Tuning a nanobody against Rickettsiales CutA

The surface this nanobody covers on CutA, a divalent-cation tolerance protein from Rickettsiales, has three parts: an acidic helix end with the loop after it, the side of a second helix, and the C-terminal helix and tail.

Target: MHNFSLIYVTCKNKNEANSIATILVEEKLVACANIINSVKSIYYYNNQIHYDNEVILILKTQSKLFDEVRLRILKIHSYESPCIVEIKISNGEKSFLDWIISSTSI

Starting nanobody: EVQLVESGGGLVQAGGSLRLSCAASGRTSGIRIMGWFRQAPGKERTFVARISWLSGYTYYADSVKGRFTISRDNAKNTVYLQMNSLKPEDTAIYYCAANVSTDGPFDKIYWGQGTQVTVSS

Numbering runs sequentially along each chain, not by an antibody scheme. All structures and changes in binding here are computed, not measured.

The first candidate is G35L/R50E, and the thing to know is that it greatly weakens the predicted interaction. In CDR1, G35 only grazes target I106, while R50 in CDR2 hydrogen-bonds to the backbone of target K28 and T104. Glutamate cannot donate those bonds, and leucine may crowd the site. No reliable pose emerges, and either swap could be responsible.

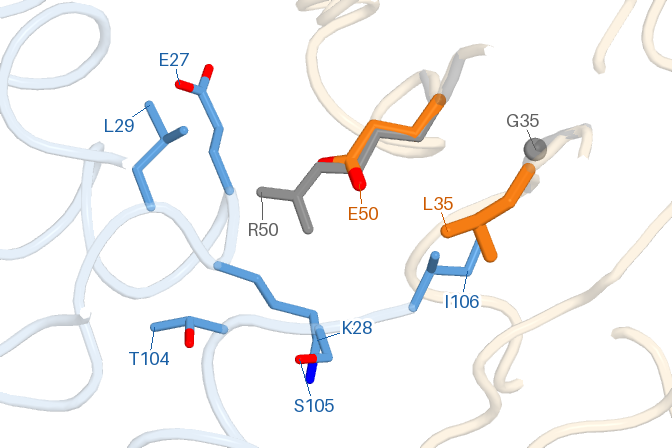
G35L/R50E laid onto the earlier pose near target K28, T104 and I106, with old side chains gray, new ones orange and target residues blue. Only one of the repeated predictions is pictured each time, with dashes for its possible hydrogen bonds; the text counts only contacts that most of the models share.

Modelling places A97L far below the best design so far. A97, at the start of CDR3, rests against target I106. With leucine there is no convincing pose, which suggests little room for a larger side chain.

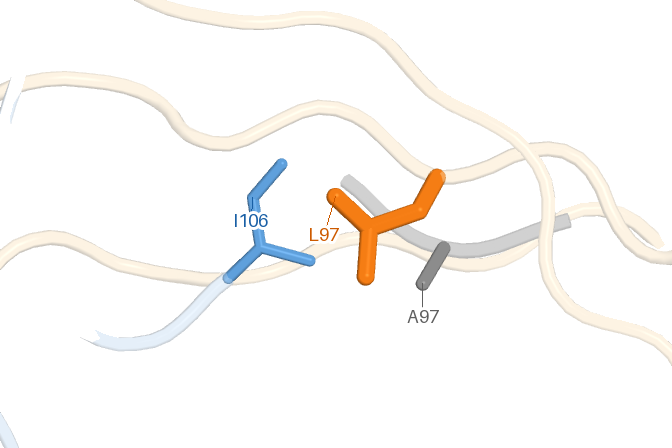
A97L beside target I106.

After R32S, predicted affinity is much lower. R32 in CDR1 hydrogen-bonds to the backbone of target V25 and lies against target K28 despite their like charges. Serine is probably too short to do either, and the complex no longer settles into a clear pose.

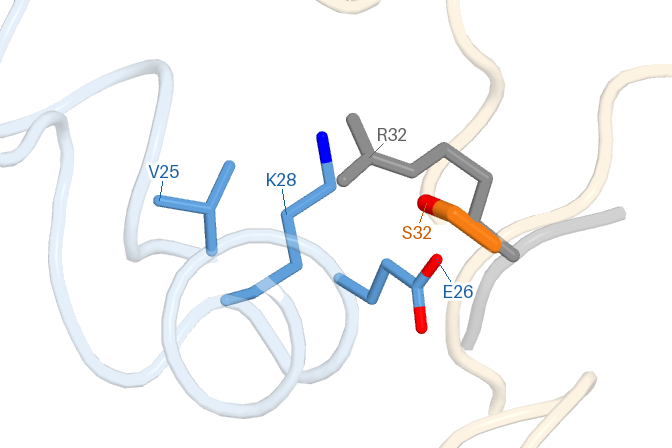
R32S with target V25, E26 and K28.

S52A strengthens the predicted interaction and is carried forward. This CDR2 residue packs against target E27 both before and after, while binder A97 loses its contact with target I106. The serine has no hydrogen bond to the target, so shedding an unused hydroxyl may help, though the contacts alone don't explain the gain.

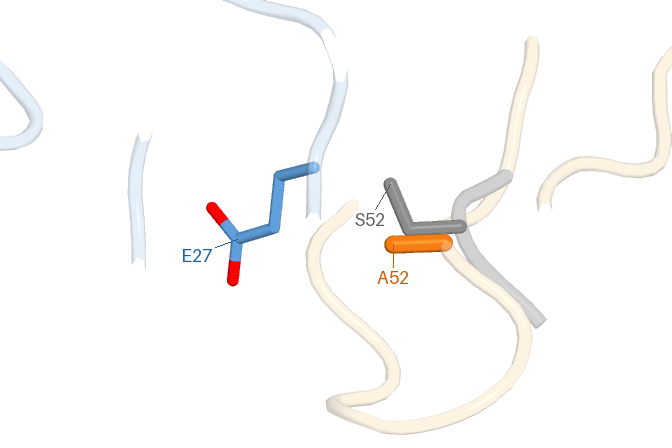
S52A beside target E27.

Y57R ranks far below the best design so far in the predictions. The CDR2 tyrosine lies across target E27, L29 and R72 and hydrogen-bonds to target E68. Arginine might seem suited to those glutamates, but it yields no dependable pose. It plausibly suffers from losing the flat ring and bringing positive charge near target R72.

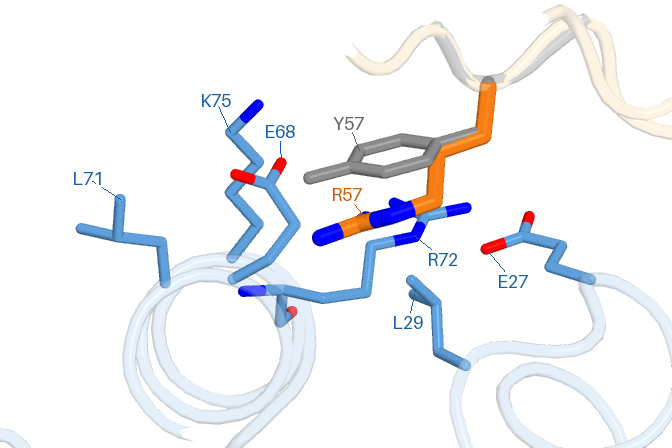
Y57R laid onto the earlier pose, near target E27, L29, E68 and R72.

With R50N/Y59M, expected affinity drops sharply. Binder R50 now bonds to the backbone of target E27 and K28, and Y59, also in CDR2, packs against target L65 and E68. Asparagine lacks arginine's reach and methionine lacks the ring, but without a trustworthy pose or separate swaps, the blame can't be divided.

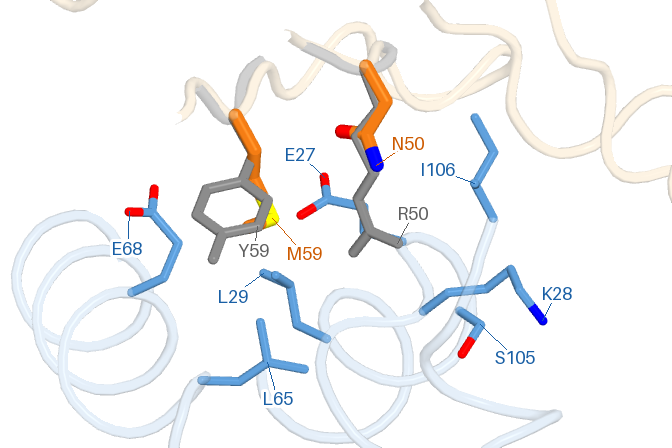
R50N/Y59M laid onto the earlier pose, near target E27, K28, L65 and E68.

What matters about G35I/R50D is that it greatly weakens the modelled interaction. The nanobody adopts a different pose, in which D50 forms salt bridges with target R72 and K75 in place of arginine's backbone bonds. I35 makes no lasting contact, where glycine brushed target I106. New salt bridges need not make up for losing the original arrangement.

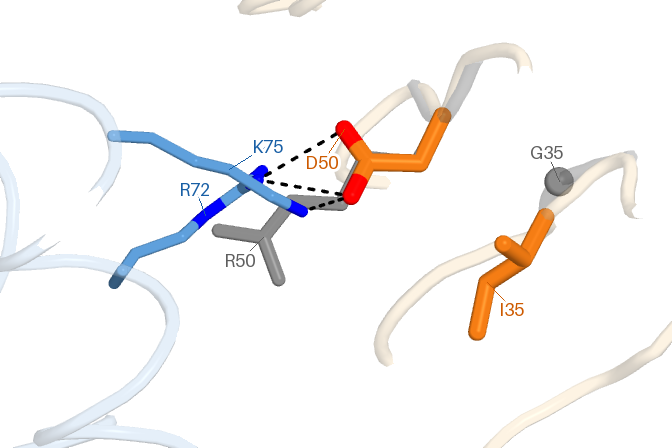
G35I/R50D with target R72 and K75, the old binder laid onto the new pose.

The calculation puts R32N below the best design so far. Asparagine loses the backbone bond to target V25 and hardly reaches target K28. It can donate hydrogen bonds, but apparently not from this distance.

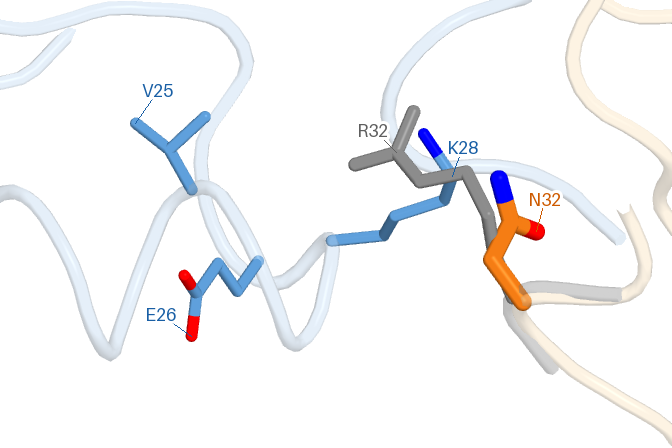
R32N with target V25, E26 and K28.

After F106Y, predicted affinity is about the same, and the swap is not kept. Either ring at this CDR3 position packs against target W99 and S102, and the added hydroxyl finds no target partner. Binder A97 regains its contact with target I106, with no evident benefit.

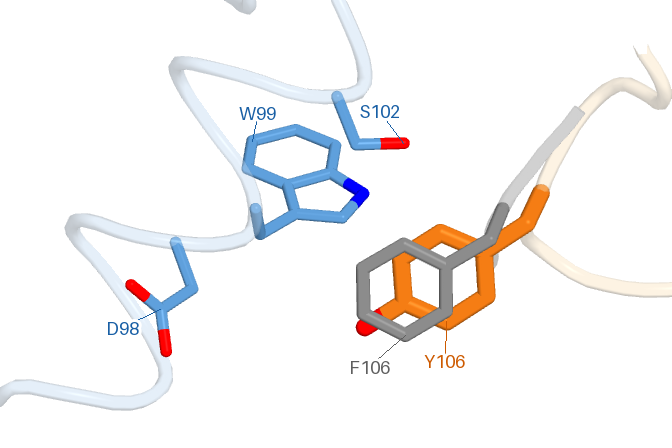
F106Y with target D98, W99 and S102.

G35R/A52T is predicted to weaken the interaction severely. Binder G35 sits just within reach of target I106, and A52 is against target E27. Both swaps add bulk and no credible pose results, so crowding at either site is a reasonable guess.

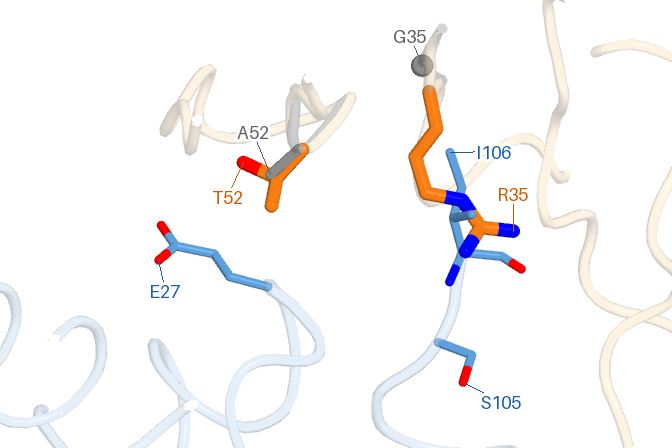
G35R/A52T laid onto the earlier pose, near target E27, S105 and I106.

Modelling ranks Y59Q/P105L far beneath the best design so far. Binder Q59 still touches target E68 but loses target L65. In CDR3, L105 keeps the proline's backbone hydrogen bond to target W99 and adds packing against it. These contacts hardly explain so large a drop, though losing proline could loosen the loop.

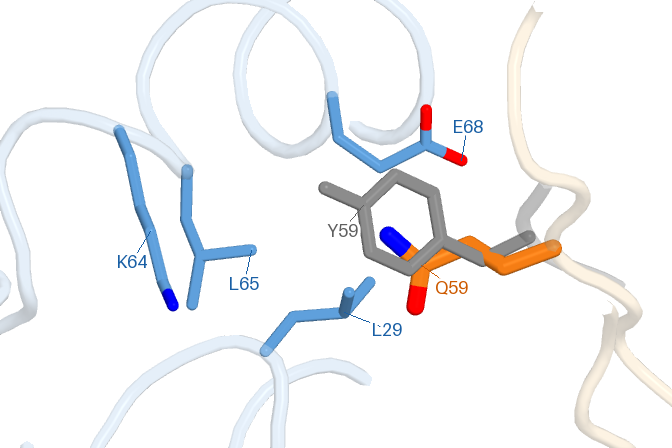
Y59Q with target L29, K64, L65 and E68.

Following R32F/G35R, computed affinity is far lower, and no clear pose remains. The phenylalanine side chain cannot replace binder R32's hydrogen bond to target V25, and the new arginine puts a large charged group where glycine skims target I106. Either could be enough.

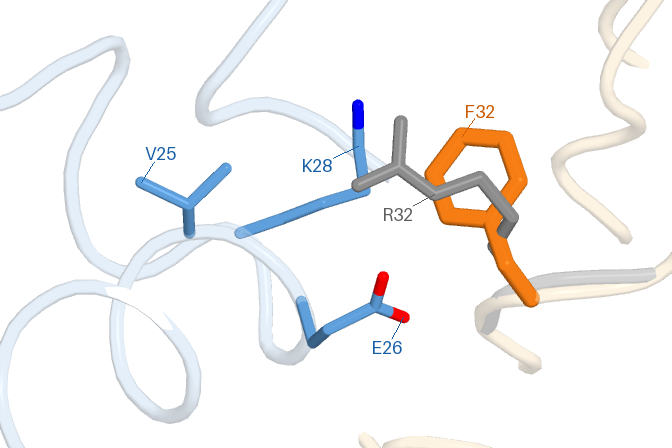
R32F laid onto the earlier pose, near target V25, E26 and K28.

The point about Y59L/I109V is that it strengthens the predicted interaction, so both swaps join S52A. Binder L59 packs against target E68 and gives up target L65, just as glutamine did, so that contact looks dispensable. In CDR3, V109 touches target I106 as isoleucine did, and binder A97 contacts it again. The smaller nonpolar residues may fit more closely, but neither can be credited alone.

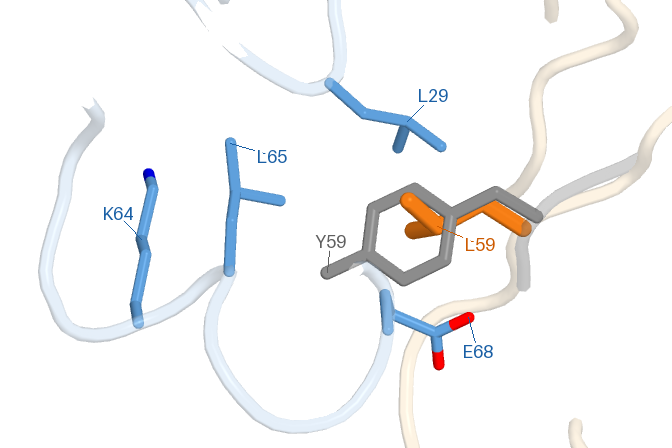
Y59L with target L29, K64, L65 and E68.

R32D/F106Y lands far below the best design so far in the modelling. Binder D32 loses the bond to target V25 and scarcely meets target K28, despite the opposite charge. Binder Y106 keeps target S102 but loses W99, and a salt bridge gained between binder K65 and target E68 doesn't compensate. Since F106Y alone was roughly neutral earlier, R32D is the likelier cause.

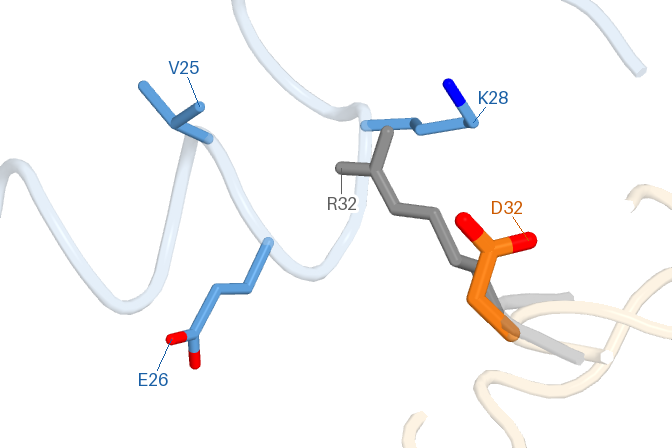
R32D with target V25, E26 and K28.

After S55T/Y57F, predicted affinity is higher, and both CDR2 swaps are kept. Binder T55 preserves serine's hydrogen bond and packing with target E27. F57 still covers target E27, L29 and R72 but drops the bond to E68, suggesting the ring matters more than its hydroxyl. Binder F47 and R50 also gain packing against target I106, and binder L54 against target E26. The benefit may come from this closer overall fit, and it belongs to the pair.

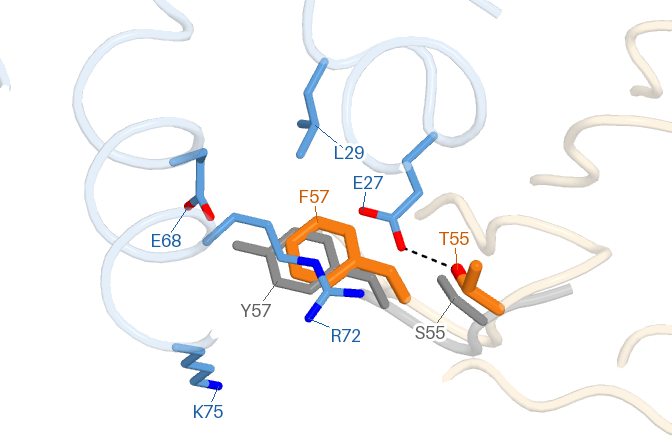
S55T/Y57F with target E27, L29, E68 and R72.

R32T greatly weakens the predicted interaction. The arginine by now bonds to the backbone of both target V25 and E26, whereas threonine holds no steady contact. Binder I33, L54 and L59 also lose their packing against target E27, E26 and L29 respectively, as though R32 helps seat the neighbouring loops.

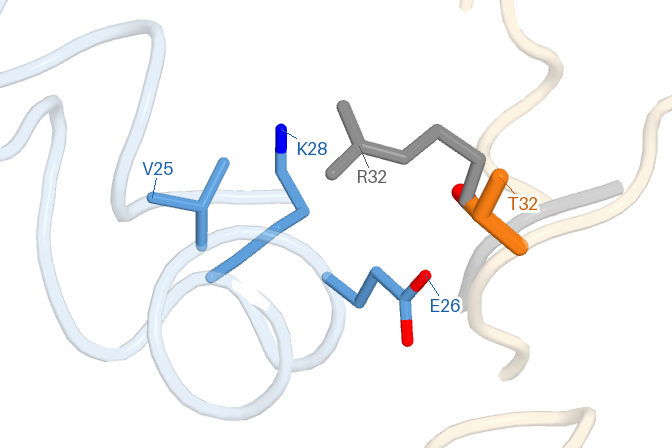
R32T with target V25, E26 and K28.

The best design overall carries S52A/S55T/Y57F/Y59L/I109V. It is predicted to bind far better than the start, with a confidently modelled interface.

Final nanobody: EVQLVESGGGLVQAGGSLRLSCAASGRTSGIRIMGWFRQAPGKERTFVARIAWLTGFTLYADSVKGRFTISRDNAKNTVYLQMNSLKPEDTAIYYCAANVSTDGPFDKVYWGQGTQVTVSS

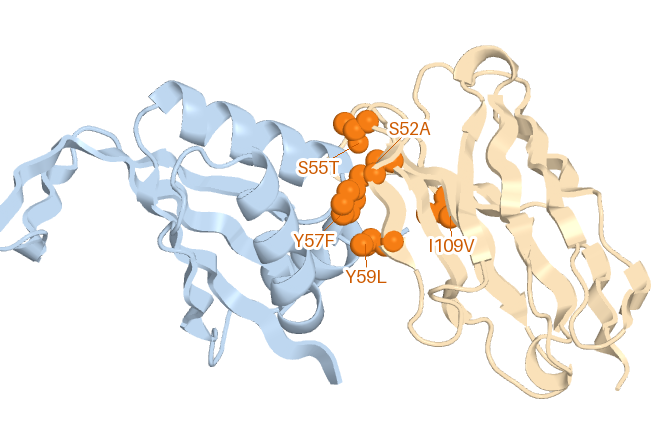
The final complex, with the target pale blue, the binder pale orange and the side chains that differ from the start as orange spheres.

What the predictions favor for this target is long hydrogen-bond donors that reach its backbone, surrounded by close nonpolar packing. Binder R32 serves target V25 and E26, and every replacement tried fares worse. Binder R50 does the same for target E27, K28 and T104, though it is only ever replaced alongside another swap.

Around target E27 and L29, the models prefer a small residue at binder position 52, a hydroxyl at 55, an aromatic ring at 57 and leucine at 59, with the last three supported only by paired swaps. In CDR3, either phenylalanine or tyrosine at 106 can cover target W99 and S102, while the untested D107 forms a salt bridge with target K28.

Target I106 sits among binder I33, F37, F47, A97 and N99, and the predictions argue for keeping position 97 small, and probably 35 too. They also argue against choosing side chains by charge alone, since neither aspartate at 32 near target K28 nor arginine at 57 near the target's glutamates pays off.